The target is FliJ, a flagellar protein from Haliea. The site is a helical surface where aromatic and aliphatic side chains lie among polar and charged ones.

Target sequence: MSAVDKLDKVVTVARADQAGAARNLQEQQAHHSRNNDQLNQLQRFADEYEQQLRDMSASGMAAAQLQDYRQFLSNLNDAIRLQLSTVAESTEKLQQQRDDWMQKSLQTSTLEDFVARRRIVAKDHAERLEQRAVDERFNAGFVPPGQEPPGTGT

Starting minibinder, 70 residues: PSEERFAFFVPPAELLAEIAAEAAAAGEDELAEVYVGPIRSLLDIPERLGLEPIYRAVRRVLDEYERSQR

Every structure here is computed, and every effect rests on a computed assessment of the interface, not on measurement. Mutations are always in the binder, and each trial builds on the running best.

## Trial 1: P12K

P12, in binder helix 1, rests against target F45, Y49 and F72. I'd call P12K a heavy loser for predicted binding. The variant cannot be placed reliably on the target; a charged lysine probably suits this aromatic patch poorly.

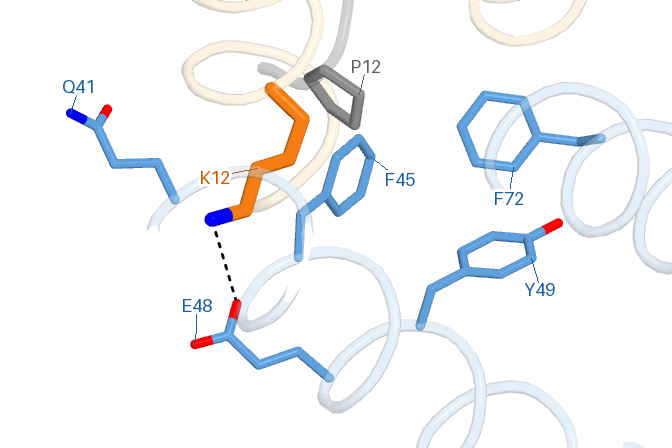
P12K, with the old side chain gray, the new one orange, and target residues including F45, Y49 and F72 blue. These views use one predicted model apiece and draw its polar contacts as dashes; the description keeps to bonds found in a majority of the models.

## Trial 2: I19V

I19, further along helix 1, touches target Q38 and L42. The verdict on I19V is reduced predicted binding. No dependable complex emerges, but valine, one carbon shorter, may fail to reach these partners.

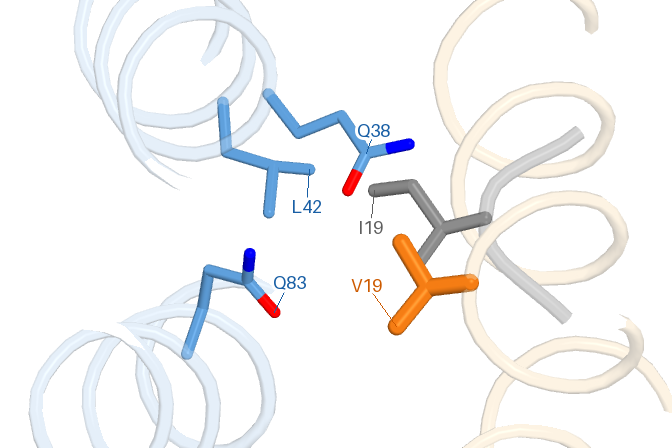
I19V beside target Q38, L42 and Q83.

## Trial 3: F9W

F9, in helix 1, contacts target Y69 and F72. The F9W variant's predicted affinity probably stays level with the running best. Tryptophan meets target Y49 and Y69 and hydrogen-bonds to Q52, while binder F8 and P12 lose contacts, perhaps cancelling any gain.

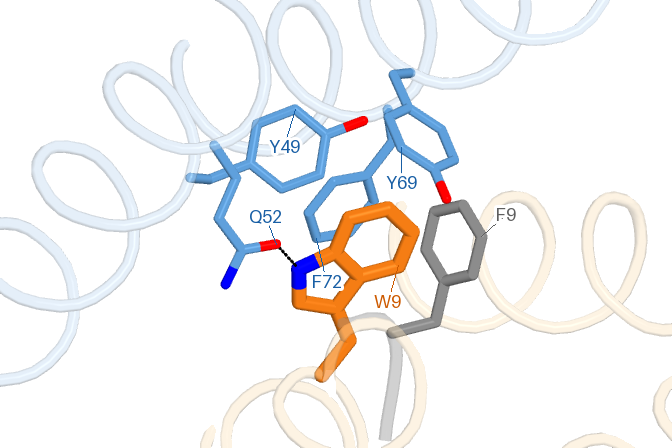
F9W among target Y49, Q52, Y69 and F72.

## Trial 4: F9Y

F9Y adds a hydroxyl to that same ring beside target Y69 and F72. Once it is introduced, the design is predicted to bind more tightly and becomes the running best. Y9 only grazes target Y69, and binder S41 gains a hydrogen bond to target N75, so the benefit may be indirect.

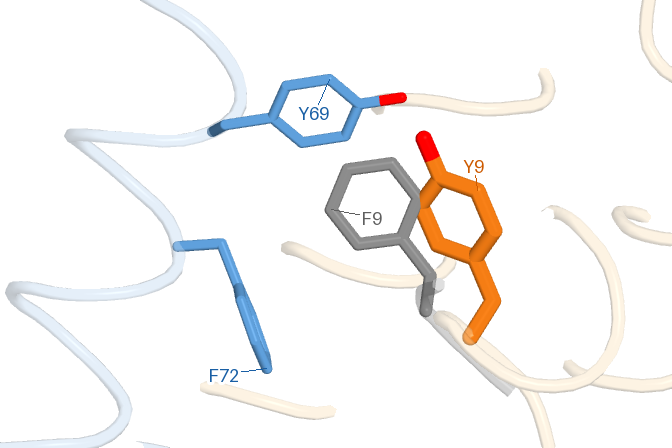
F9Y near target Y69 and F72.

## Trial 5: I19A/I45H

I19 lies against target Q38 and L42, and loop residue I45 against target D68. I'd expect I19A/I45H to lose badly in binding. No reliable placement results. Shortening position 19 plausibly hurts again, though the histidine's share cannot be separated.

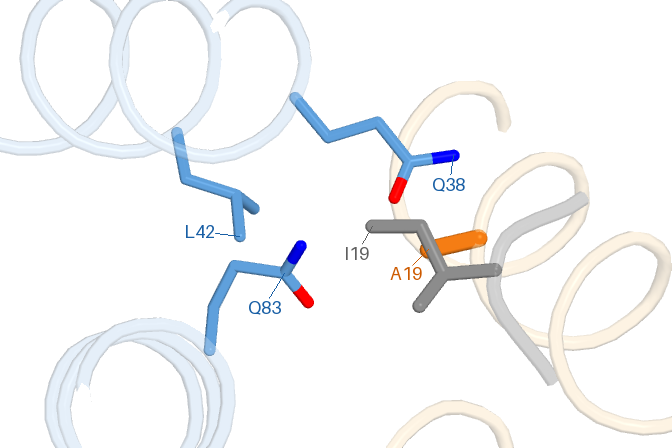
I19A beside target Q38, L42 and Q83.

## Trial 6: E22W

E22, in helix 1, forms a salt bridge with target R34 and a hydrogen bond to Q38. The computed verdict on E22W is greatly reduced binding. The binder's position becomes uncertain, probably because a bulky, neutral ring cannot replace the carboxylate's pairing with arginine.

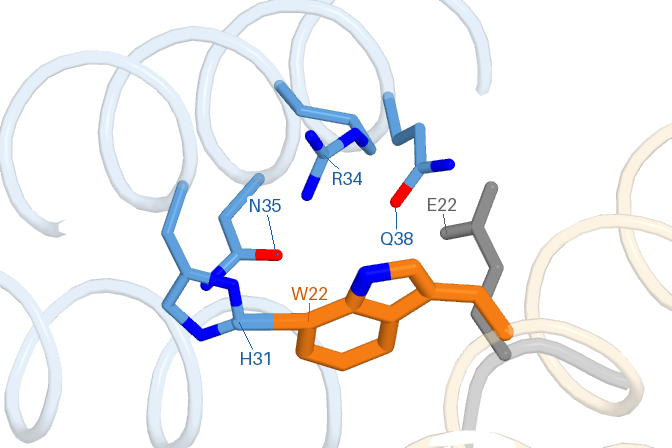
E22W near target H31, R34, N35 and Q38.

## Trial 7: P12I

P12 now touches target F45 and Y49. The P12I variant's modelled affinity probably rises above the running best, and the mutation is kept. I12 contacts target F45, while binder R5, F8 and Y9 gain contacts with target Q52, E48 and Y49, respectively. Replacing proline with another nonpolar residue may let the helix settle differently.

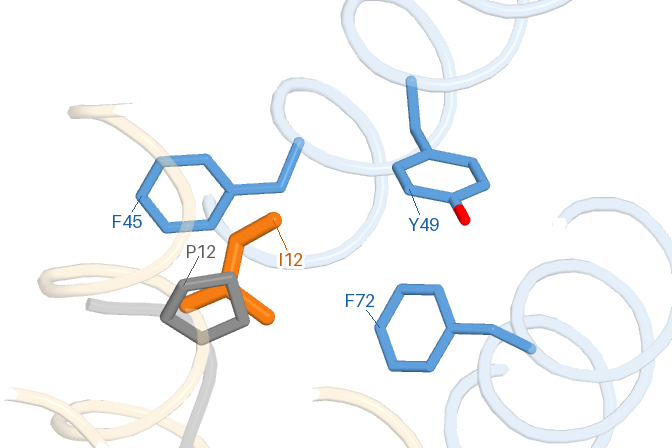
P12I beside target F45, Y49 and F72.

## Trial 8: L31Q

L31, in helix 2, leans on target L82. With L31Q in place, the design is a tighter predicted binder and is carried forward. Glutamine keeps that contact, and binder S41 recovers the hydrogen bond to target N75 that it lost with P12I. The local contacts do not explain the gain.

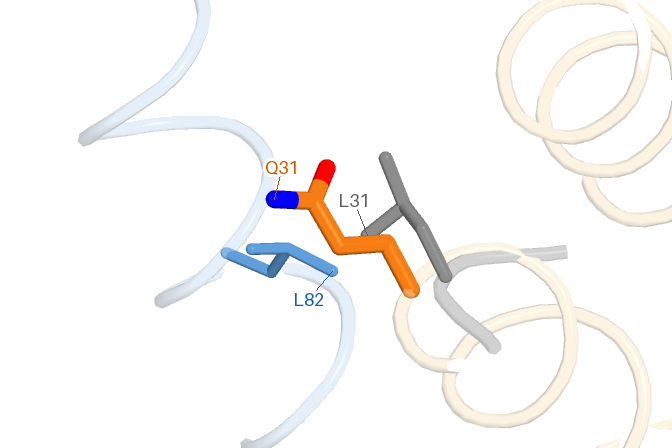
L31Q next to target L82.

## Trial 9: Y35F

Y35, in helix 2, sits against target A79 and L82 and hydrogen-bonds to Q83's backbone and side chain. I'd call Y35F neutral for predicted binding, so tyrosine stays. Phenylalanine touches all three without hydrogen bonds, suggesting the hydroxyl is dispensable.

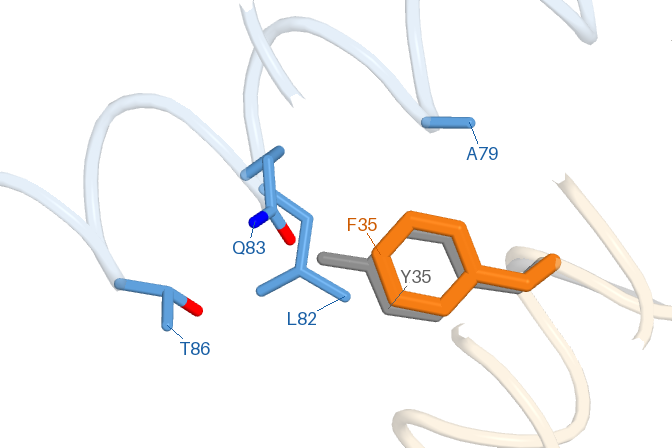
Y35F among target A79, L82, Q83 and T86.

## Trial 10: P38A/R48V

P38, in helix 2, contacts target F72 and N75; R48, in helix 3, forms a salt bridge with target D68. The verdict on P38A/R48V is improved predicted binding, and both are kept. A38 still touches target N75, V48 has no steady partner, and helix 1 contacts shift. Alanine may favor a more regular helix, but neither mutation is tested alone.

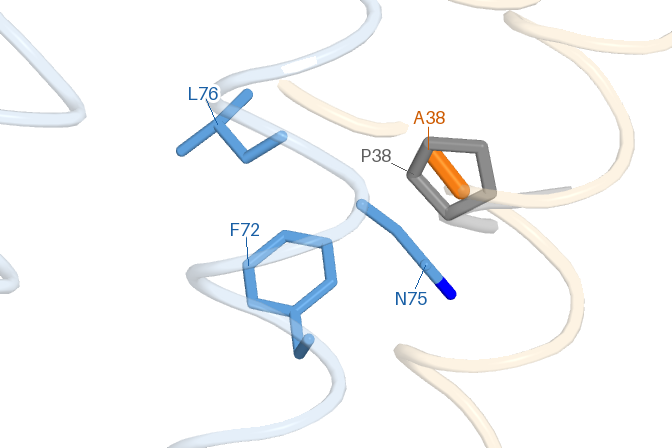
P38A near target F72, N75 and L76.

## Trial 11: A38L

A38 presents a methyl group to target N75. The A38L variant's predicted affinity probably sinks far below the running best. Leucine reaches target F72, N75 and L76, but binder I12 and L16 lose target L42, and binder V34 loses target D78. The extra bulk may wedge the surfaces apart.

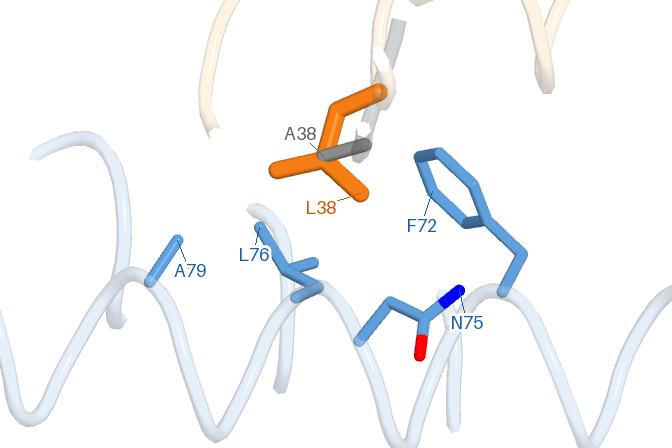
A38L among target F72, N75, L76 and A79.

## Trial 12: L15P

L15, in helix 1, spans target Q38, Q41 and L42. Once L15P is introduced, predicted binding is neither tighter nor weaker, and leucine stays. Proline touches only target Q41, and binder E22 moves its hydrogen bond from target Q38 to H31. Proline usually strains helices, and the contacts leave this tolerance unexplained.

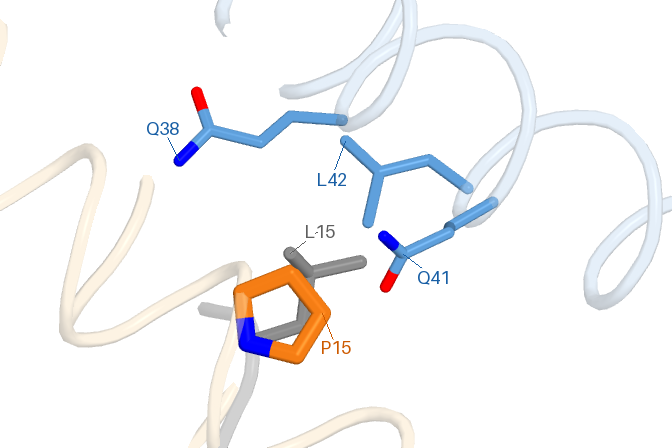
L15P beside target Q38, Q41 and L42.

## Trial 13: R5S

R5, early in helix 1, hydrogen-bonds to target Q52. I'd call R5S neutral for modelled binding, and it is set aside. Serine finds no lasting partner, so that bond probably contributes little.

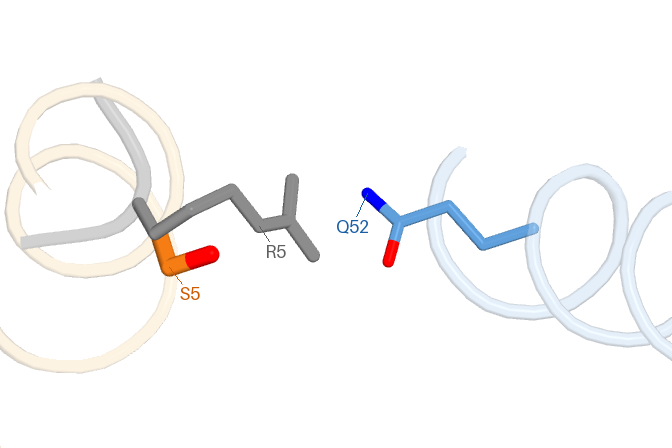
R5S near target Q52.

## Trial 14: Y35H

Y35H replaces the ring that meets target A79 and L82 and hydrogen-bonds to Q83. The computed verdict is unchanged binding, and tyrosine remains. Histidine keeps the packing alone, again suggesting those hydrogen bonds are optional.

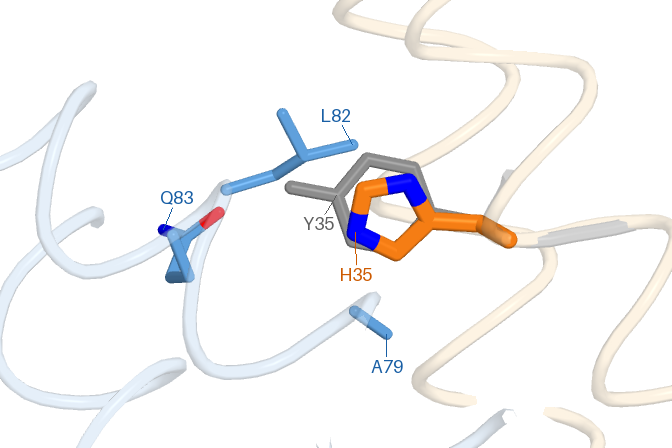
Y35H beside target A79, L82 and Q83.

## Trial 15: F8S

F8, in helix 1, lies across target F45, E48, Y49 and Q52. The F8S variant's predicted affinity probably matches the running best, which stands. Serine merely brushes target F45, so even a well-connected ring can apparently be expendable.

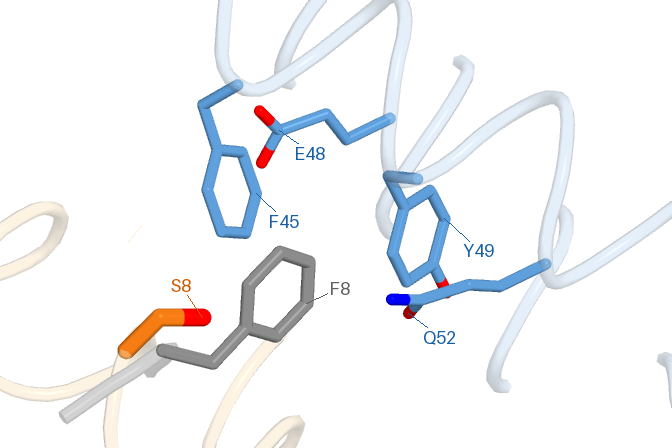
F8S among target F45, E48, Y49 and Q52.

## Trial 16: R5L/Y35I

R5 hydrogen-bonds to target Q52, and Y35 engages target A79, L82 and Q83. With R5L/Y35I, the design is expected to bind about as tightly, and neither is kept. L5 has no stable contact and I35 only skims target A79 and L82, suggesting both positions are permissive.

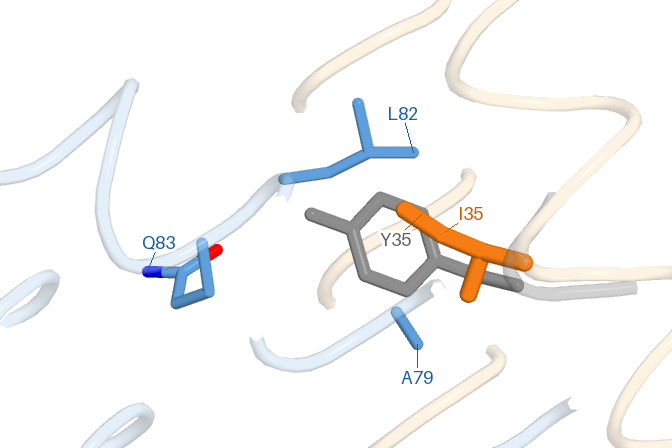
Y35I near target A79, L82 and Q83.

## Trial 17: I45V

Loop residue I45 now nestles among target Y49, Y69 and F72. I'd call I45V neutral for predicted binding, so isoleucine stays. Valine retains target Y69 and F72, which may be enough nonpolar contact.

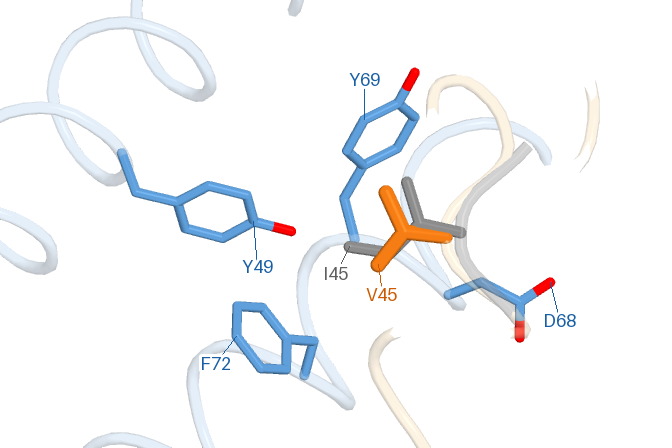
I45V among target Y49, D68, Y69 and F72.

## Trial 18: E47D

E47, in helix 3, touches target Y69 and makes a backbone hydrogen bond to it. The verdict on E47D is unchanged predicted binding, and glutamate stays. Aspartate keeps both interactions and adds another hydrogen bond to that tyrosine, perhaps worth little in competition with water.

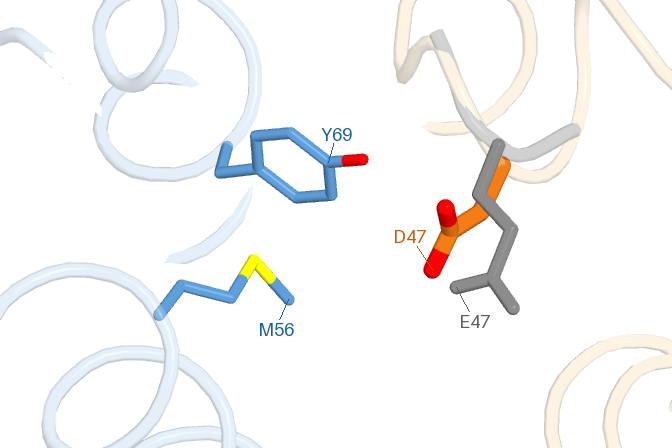
E47D beside target M56 and Y69.

## Trial 19: I12P

I12 contacts target L42 and F45, and I12P restores the starting residue. The variant's modelled affinity probably stays level with the running best, so isoleucine remains. Proline meets target F45 and Y49. Isoleucine's earlier advantage seems to depend on the surrounding sequence, which has since changed.

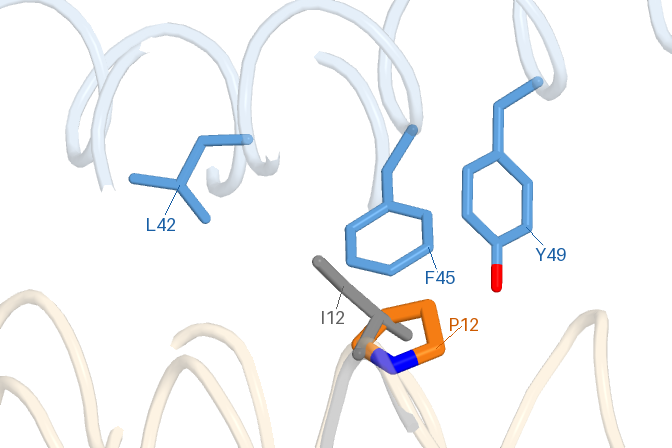
I12P near target L42, F45 and Y49.

## What the target wants

The overall best carries F9Y/P12I/L31Q/P38A/R48V. It has a confidently modelled interface and is predicted to bind far better than the start.

Final sequence: PSEERFAFYVPIAELLAEIAAEAAAAGEDEQAEVYVGAIRSLLDIPEVLGLEPIYRAVRRVLDEYERSQR

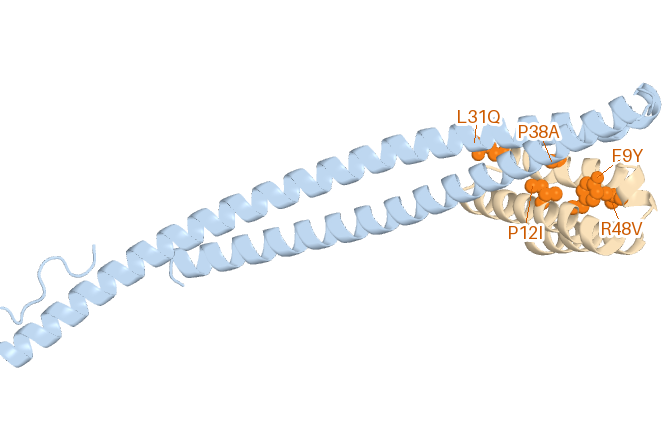
The final complex, with the target pale blue, the binder pale orange and side chains that differ from the start as orange spheres.

On binder helix 1, the predictions favor glutamate at 22 facing target R34, and isoleucine at 19 against target Q38 and L42. Near target F45 and Y49, they favor tyrosine at binder position 9 and a nonpolar residue, isoleucine or proline, at 12. On helix 2, they favor glutamine over leucine at 31 and a small residue at 38, where alanine's gain is seen only together with R48V. At loop position 45, either isoleucine or valine covers target Y69 and F72.

Binder positions 5, 8, 15, 35 and 47 tolerate the substitutions tried, despite touching the target. The predictions argue against lysine at 12, a shorter side chain at 19, tryptophan in place of the acid at 22, and leucine's bulk at 38.